Antibody Fv design against a predicted metal-binding protein

The binder covered a surface made up of an exposed loop with acidic and glycine residues, a glutamate-rich helix, the C-terminal strand and tail, and a small patch near the N-terminus. The target was a predicted metal-binding protein, possibly a single domain of it, and the binder was an antibody Fv. All structures were modelled, and every statement about binding is a prediction from those models, not a measurement.

Target sequence: MGMKIGILHCLEATKVCAGCGCLDAFNLKKGSFTEYAKDDVLAAYFTCNGCKKQNCASPKEDKGMIEKVKRLQSEGIDVVHVGVCCENADGGFCERIEEIVEMIELKGIQIKNRTHV

Starting Fv: VH: EVQLVESGGALVQPGRSLRLSCAASGFRFRFYYMHWVRQAPGKGLEWVSGIDFDADNLGYADSVKGRFTISRDNAKNSLYLQVNSLRAEDTALYYCVKIRNPPLYPFSDEPIKDYWGQGTLVTVSS VL: DIVMTQFPLSLPVTPGEPASISCRSSQSLLFINGDTQLDWYLQKPGQSPQLLIYLVSNRYSGVPDRFSGSGSGTDFTLKISRVEAEDVGVYYCMQSLSPPTFGQGTRLEIK

Backbone model:
């Protein structure tokens, strides 16, 4: 069994994004996925659950996000790619994504930037 | 308070090497695309190199490709530039910088952050 | 690399008068995100550069409203509606499309 990959993406972007770019990039081994092998699998695809615009609790107090991160570990996810839709105007991550990334890394799961490009 | 503090600049002969360092504090360095920009005495600004937060994507100006290597250590909040085969035209003040990097699909409206150090001087003289 | 050309290279200005600095790129700076990747910097004497304008026309935090940017495609302009003594320094345009490059600089001085 190859590596298990997850994709984290922006909830707000789901209003217009069908996920095609991220999934196409993984399936065709393009963008940030070029170095993965044929037997590496996409095993998680999840959102940030929202941001201050939706009056969401911080990720550490978000029971849903806590459960998602625990599930990533129990399912054996090796690496999570952060989707391009999670970027801020600086080209880094939004603050909520930064916190989620820290939670994921505490479980020993690696983080990679971007999906398609 | 954000600080970027460069070090490692020195007076050296052509063909020698130096390692420039930048110590970052006051922000989450781990999550920022970082750059080196240099300025020759009395001259303009020249971008030298850039590195994403994972060190997966590296960039170099044509004038330094093959001679300079950018790197980072996120555990130490530090940025590095290995400068090899130095030439007289590499004489400059080297700035450690965080500048805006173009996003593909920015959905966050967080403000732009632009940070510059004071620079470290490299002088290449025979 | 994208070449950035500024003019004039030297700009003596009477205090209280307007000033205008031009920047031209060797190719379009429009990125696939729909934004034009042109920023303006000021380097005051003895200081590190500081961001003034990003994405053609947006003022960075703390930048006075007498500074404005405009342009499209390959032609860009930074304007100062009324020059003050504190505006002295070297102005640079920078493109961030890839790889980043700066113009030669425009030295603004009070005459």
């Amino acid at each position: 069994m190859g590596m298990k990959i997850g994709i984290l993406h922006c909830l707000e972007a789901t209003k217009v994004c069908a996920g095609c770019g991220c999934l196409d990039a993984f399936n065709l081994k393009k963008g940030s996925f070029t170095e993965y092998a044929k037997d590496d699998v996409l095993a998680a695809y999840f959102t940030c659950n929202g941001c201050k615009k939706q009056n969401c609790a911080s990720p550490k107090e978000d029971k849903g996000m806590i459960e998602k991160v625990k599930r990533l570990q129990s399912e054996g996810i090796d690496v999570v790619h952060v989707g391009v839709c999670c970027e801020n105007a600086d080209g880094g991550f939004c603050e909520r994504i930064e916190e989620i990334v820290e939670m994921i890394e505490l479980k020993g799961i690696q983080i990679k930037n971007r999906t398609h490009v | 308070e954000v600080q970027l503090v460069e070090s490692g600049g020195a007076l050296v002969q052509p063909g020698r090497s130096l390692r420039l360092s930048c110590a970052a504090s006051g922000f989450r360095f781990r999550f920022y695309y970082m750059h080196w920009v240099r300025q020759a005495p009395g001259k303009g600004l020249e971008w030298v190199s850039g590195i994403d937060f994972d060190a997966d994507n590296l960039g170099y100006a044509d004038s330094v490709k093959g001679r300079f290597t950018i790197s980072r250590d996120n555990a130490k909040n530090s940025l590095y530039l290995q400068v090899n085969s130095l030439r007289a035209e590499d004489t400059a003040l080297y700035y450690c910088v965080k500048i805006r990097n173009p996003p593909l699909y920015p959905f966050s409206d967080e403000p732009i952050k632009d940070y510059w150090g004071q620079g470290t001087l490299v002088t290449v003289s025979s | 690399d994208i070449v950035m050309t500024q003019f004039p290279l030297s700009l003596p200005v009477t205090p209280g008068e307007p000033a205008s600095i031009s920047c031209r790129s060797s190719q379009s700076l429009l990125f696939i995100n729909g934004d034009t990747q042109l920023d303006w910097y000021l380097q005051k004497p003895g200081q590190s550069p500081q961001l003034l304008i990003y994405l053609v026309s947006n003022r960075y935090s703390g930048v006075p409203d007498r500074f404005s940017g405009s342009g499209s495609g390959t032609d860009f302009t930074l304007k100062i509606s009324r020059v003050e003594a504190e505006d002295v320094g070297v102005y640079y345009c920078m493109q961030s499309l890839s790889p980043p490059t700066f113009g030669q600089g425009t030295r603004l001085e009070i005459k």

Heavy- and light-chain residues carry the prefixes H: and L:, and unprefixed residues belong to the target. Numbering runs sequentially along each chain, without an antibody scheme. Each step mutated the template, meaning the best design up to that point.

Step 1. The H:Arg100Pro/H:Leu104Trp/H:Phe107Pro variant was predicted to bind far more weakly than the template. In CDR-H3, H:Leu104 had rested against Val84, Arg114 and Val117, while H:Phe107 had covered Cys10, Glu12, Ala13 and Val16 and shared a backbone hydrogen bond with Glu87. The variant could not be placed reliably. Proline restricts the backbone and lacks an amide hydrogen, so the loop may have been distorted.

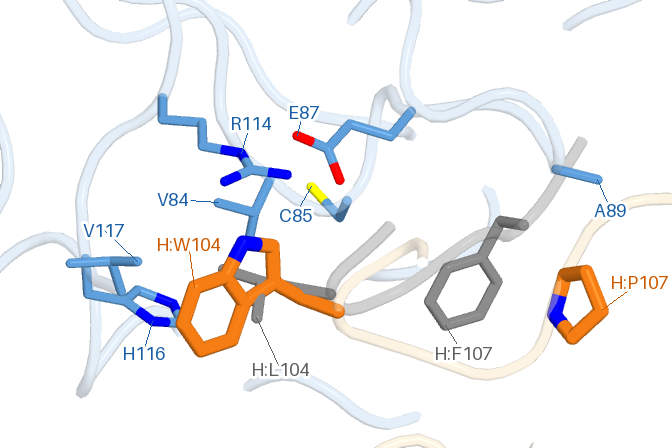
H:Leu104Trp/H:Phe107Pro near Val84, Glu87 and Val117, with old side chains gray, new ones orange and target residues blue. Here and below, any dashes link polar atoms that lie close in one sampled model; the text goes by what most predictions agree on, which may be fewer bonds.

Step 2. The binder with H:Phe31Tyr/H:Asp56Glu/H:Tyr105Leu was expected to bind less avidly than the template. H:Tyr31 kept the ring's packing and added a hydrogen bond to the Glu98 backbone, and H:Glu56 preserved the salt bridge to Lys112. However, H:Leu105 retained Val84 without reaching His116, H:Phe107 lost its bond to Glu87, and H:Ile112 left Asp90. These CDR-H3 losses may have outweighed the gain.

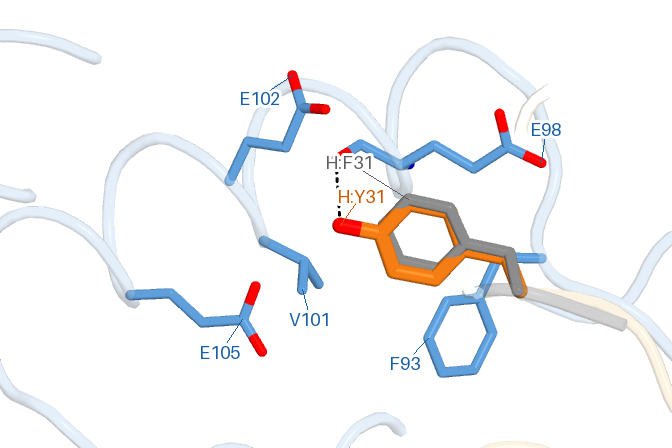
H:Phe31Tyr beside Phe93, Glu98, Val101 and Glu102.

Step 3. Given H:Arg30Tyr/H:Asp54Leu/H:Phe107Asn, the binder was predicted to bind much worse, and no dependable complex emerged. The mutations removed the charge that had paired H:Arg30 with Glu105 and replaced the ring on the N-terminal patch with a small polar amide. Either could have mattered, whereas H:Asp54 had only grazed the target.

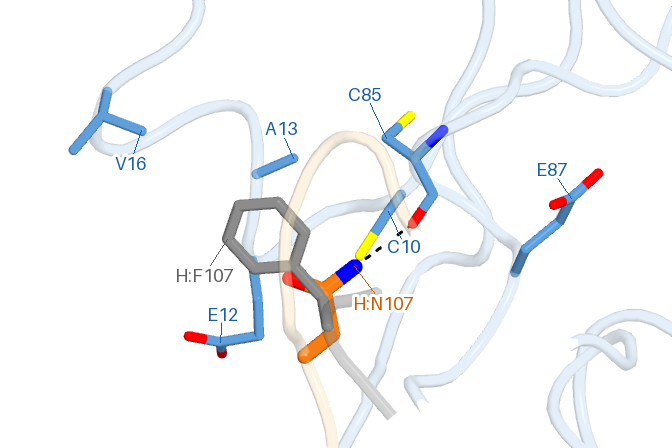
H:Phe107Asn with Cys10, Glu12, Ala13 and Val16.

Step 4. Following H:Arg30Ser/H:Phe53Arg/H:Pro106Ser, the target was predicted to be bound better, and this variant became the template. H:Arg53 kept the phenylalanine's packing against Phe93 and Asn113 while adding a salt bridge to Glu87 and hydrogen bonds to the Gly91 and Asn113 backbones. Arginine's long stem and charged tip plausibly suited this partly apolar, partly acidic site.

H:Ser30 gave up the Glu105 salt bridge but bonded to Asn113 through its backbone, and H:Arg28 moved its charge pairing from Glu98 and Glu102 to Glu105. H:Ser106 bonded to the Ala89 backbone, where proline had made little contact. Elsewhere, H:Phe31 gained Ile97 and H:Tyr32 bonded to Asn88, although H:Leu104 lost Val117. No single mutation could be credited.

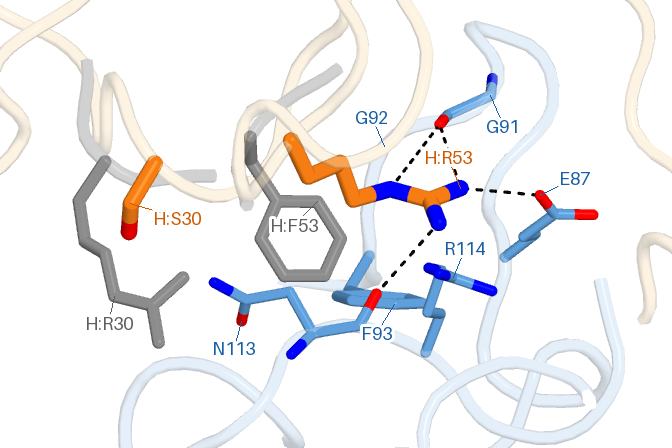
H:Phe53Arg/H:Arg30Ser around Glu87, Gly91, Phe93 and Asn113.

Step 5. H:Asn101Thr/L:Ser96Thr/L:Ser98Thr was expected to leave affinity about the same, and the template was kept. H:Thr101 made the same backbone-to-backbone hydrogen bonds with Asp90 and Gly91 as asparagine had, which probably explained the tolerance. Neither light-chain position had steady target contact before or after.

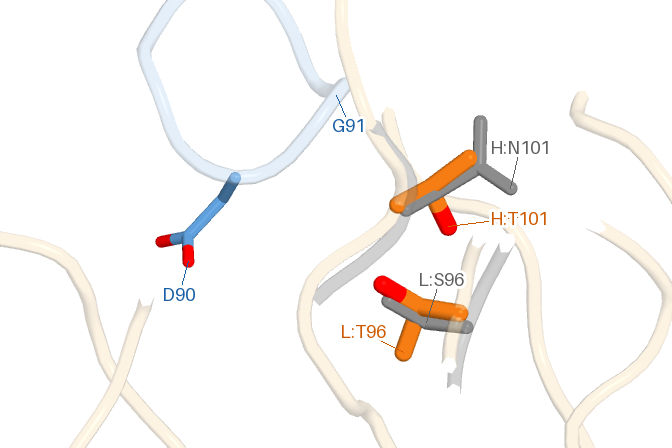
H:Asn101Thr/L:Ser96Thr, shown with Asp90 and Gly91.

Step 6. Against the template, the H:Asp54Pro/H:Arg100Glu/H:Ser108Thr variant was computed to bind far more weakly. H:Asp54 had been hydrogen-bonded to Asn113, H:Arg100 had lain against Asp90, and H:Ser108 against Asn88. The new arrangement was uncertain, but losing the aspartate's bonds and placing a negative charge beside Asp90 were both plausible costs.

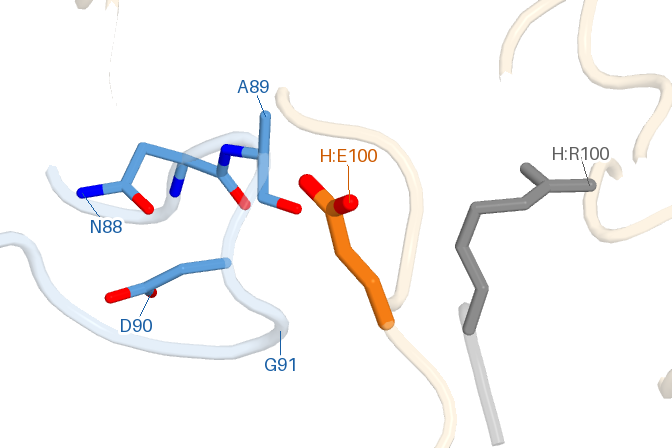
H:Arg100Glu near Asn88, Ala89, Asp90 and Gly91.

Step 7. The binder with H:Arg28Phe/H:Tyr33His/H:Ser106Glu was expected to bind less avidly than the template. H:Phe28 touched Glu98 and Glu102 but could not replace the salt bridge to Glu105, and H:Glu106 lost the serine's bond to Ala89. H:His33 remained as marginal as the tyrosine. Extra packing elsewhere, on Glu87, Val84 and Val16, apparently did not compensate.

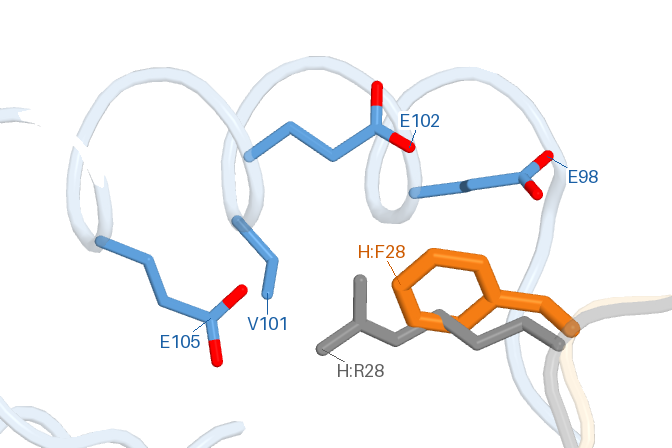
H:Arg28Phe facing Glu98, Val101, Glu102 and Glu105.

Step 8. Given H:Asn101Lys/H:Leu104Asn/H:Lys113Tyr, the binder was predicted to bind much worse. All three original residues had used their backbones to bond to the target loop, at Glu87, Asp90 or Gly91. The variant had no trustworthy placement, so contacts did not explain the loss, though a change in CDR-H3 shape was possible.

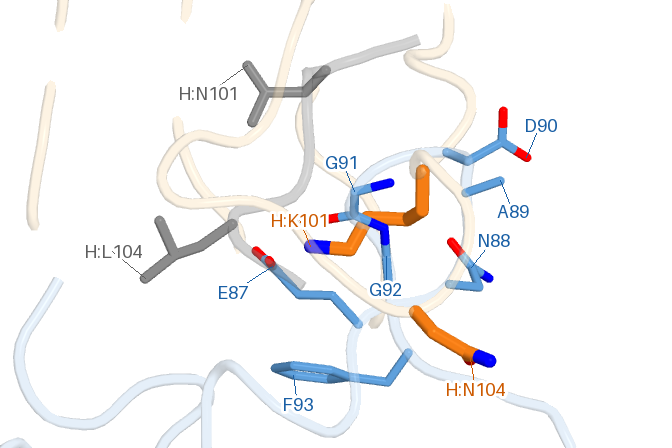
H:Asn101Lys/H:Leu104Asn along the target loop from Glu87 to Phe93.

Step 9. Following H:Tyr32Val/H:Tyr105Arg/H:Ser108Arg, modelled binding was far worse than the template's, with no well-defined complex. H:Tyr32 had bonded to Asn88 and leaned on Asp90 and Gly92, H:Tyr105 had touched Cys85, and H:Ser108 had touched Asn88. Valine could not supply that bond, and the arginines may have been too bulky here despite the acidic surroundings.

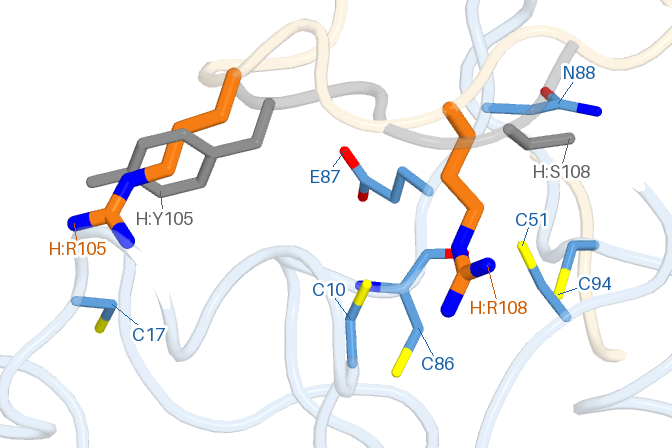
H:Ser108Arg/H:Tyr105Arg near Cys86, Glu87, Asn88 and Cys94.

Step 10. H:Asp56Asn/H:Tyr105Met/H:Ile112Thr was expected to lower affinity sharply. It neutralized the salt-bridge partner of Arg114, removed the ring beside Cys85 and shortened the side chain lying on Ala89 and Asp90. Any of these could have contributed, as the new contacts could not be established.

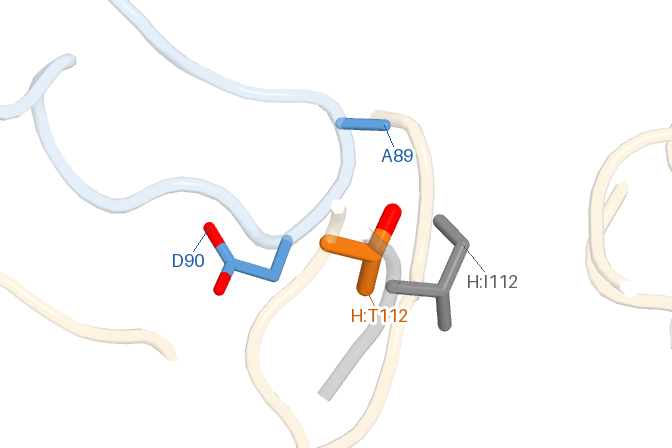
H:Ile112Thr beside Ala89 and Asp90.

Step 11. The H:Asn101Thr/H:Asp114Ala/L:Phe31Tyr variant was predicted to bind more tightly than the template and replaced it. H:Thr101 kept the backbone bonds to Asp90 and Gly91, and the other two positions made no steady target contact in either form. H:Leu104 regained Val117 and H:Tyr105 regained Val84. Because H:Asn101Thr had also appeared in the neutral step 5, an indirect effect of the other mutations on CDR-H3 seemed possible, but none was tested alone.

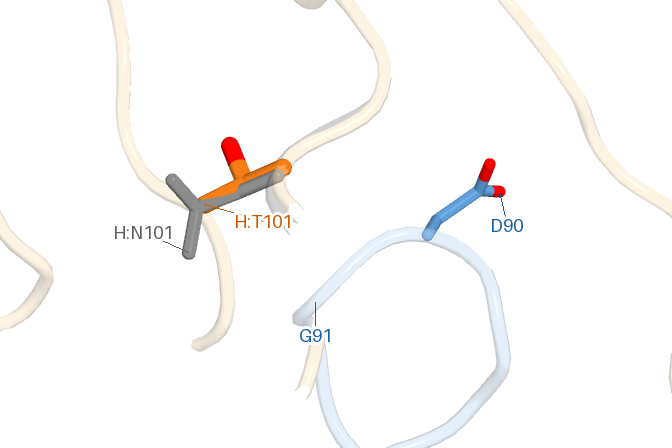
H:Asn101Thr beside Asp90 and Gly91.

Step 12. The binder with H:Tyr32Thr/H:Leu104Met/H:Ser106Tyr was expected to bind far less avidly than the template, and its position on the target was unresolved. H:Tyr32 had bonded to Asn88, H:Leu104 had touched Val117, and H:Ser106 had bonded to Ala89. Threonine may have fallen short of Asn88, and the new tyrosine may have crowded the loop.

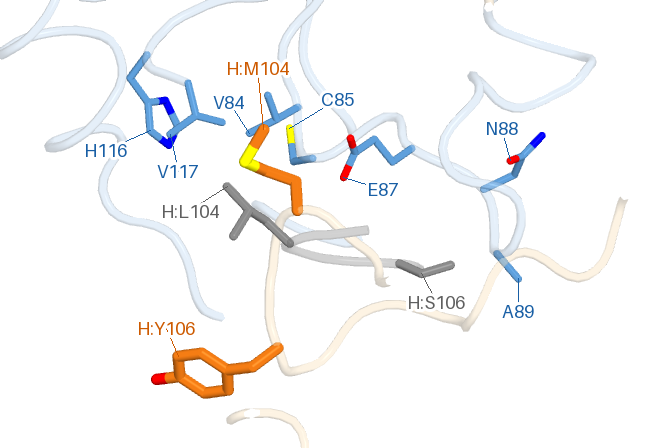
H:Leu104Met/H:Ser106Tyr with Val84, Glu87, Ala89 and Val117.

Step 13. Given H:Ser30Arg/H:Arg53Lys/H:Leu104Phe, the binder was predicted to bind much worse. H:Arg30 reclaimed Glu105 but lost the bond to Asn113, and H:Arg28 returned to Glu98 and Glu102. H:Lys53 still reached Glu87 and Gly91 but lacked arginine's Phe93 packing and Asn113 backbone bond. H:Phe104 touched Val84 instead of Val117, and H:Phe31 lost Ile97 and Asn113. The added salt bridges seemingly counted for less than the fit around Asn113.

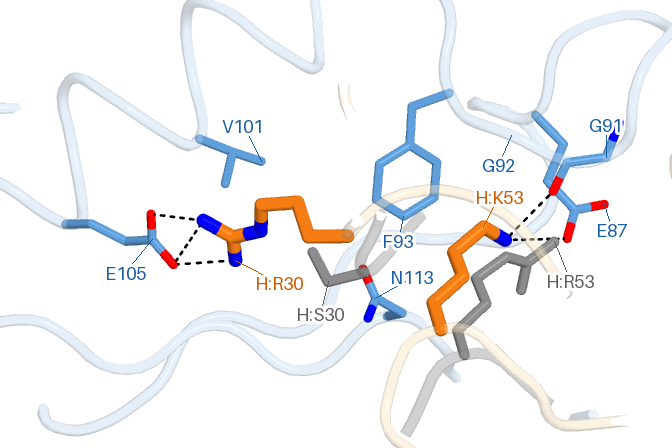
H:Arg53Lys/H:Ser30Arg among Glu87, Phe93, Glu105 and Asn113.

Step 14. Following H:Arg53His/H:Phe107Pro/H:Glu110Ser, computed binding was far worse than the template's, with no reliable binding mode. The shorter, mostly neutral histidine was unlikely to reproduce the Glu87 salt bridge. The mutations also removed the ring on Cys10, Glu12 and Ala13, and the glutamate that had bonded to Asn88 and the Glu95 backbone.

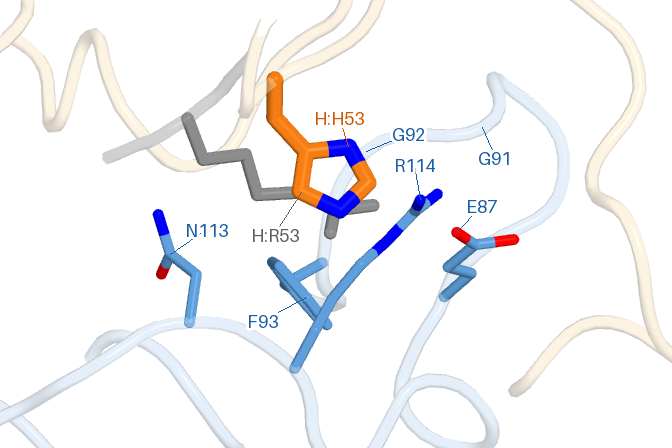
H:Arg53His near Glu87, Gly91, Phe93 and Asn113.

The best design came from step 11 and carried H:Arg30Ser/H:Phe53Arg/H:Asn101Thr/H:Pro106Ser/H:Asp114Ala/L:Phe31Tyr. It was predicted to bind far better than the starting Fv, with moderate confidence in the modelled interface.

Final Fv: VH: EVQLVESGGALVQPGRSLRLSCAASGFRFSFYYMHWVRQAPGKGLEWVSGIDRDADNLGYADSVKGRFTISRDNAKNSLYLQVNSLRAEDTALYYCVKIRTPPLYSFSDEPIKAYWGQGTLVTVSS VL: DIVMTQFPLSLPVTPGEPASISCRSSQSLLYINGDTQLDWYLQKPGQSPQLLIYLVSNRYSGVPDRFSGSGSGTDFTLKISRVEAEDVGVYYCMQSLSPPTFGQGTRLEIK

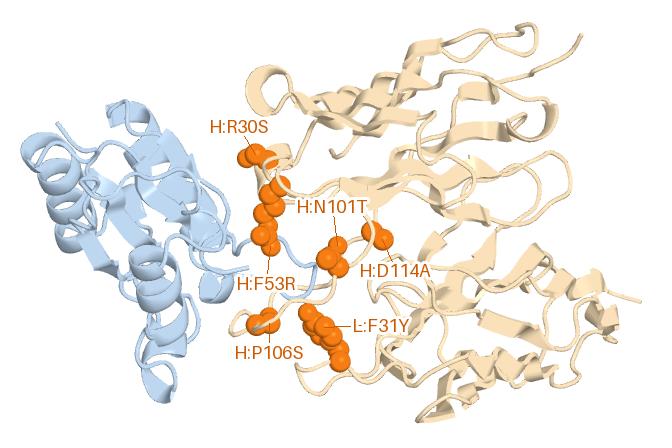
The final complex, with the target pale blue, the binder pale orange and side chains that differ from the start as orange spheres.

The predictions favored a heavy-chain grip on the Glu87 to Phe93 loop and on Asn113. The preferred combination had arginine at H:53 and small serines at H:30 and H:106, with either asparagine or threonine supplying backbone bonds at H:101. Complementary charges surrounded it: H:Arg28 for Glu105, H:Lys98 for Asp90, and H:Asp54 and H:Asp56 for the basic Lys112 and Arg114 patch. Packing came largely from aromatic rings at H:31, H:32, H:105 and H:107 and aliphatic side chains at H:104 and H:112.

The predictions disfavored variants that introduced prolines into the binding loops, enlarged H:Ser106, or replaced H:Tyr32, H:Arg53, H:Leu104, H:Tyr105 or H:Phe107. Since mutations always came in groups, these position-specific preferences remained inferences.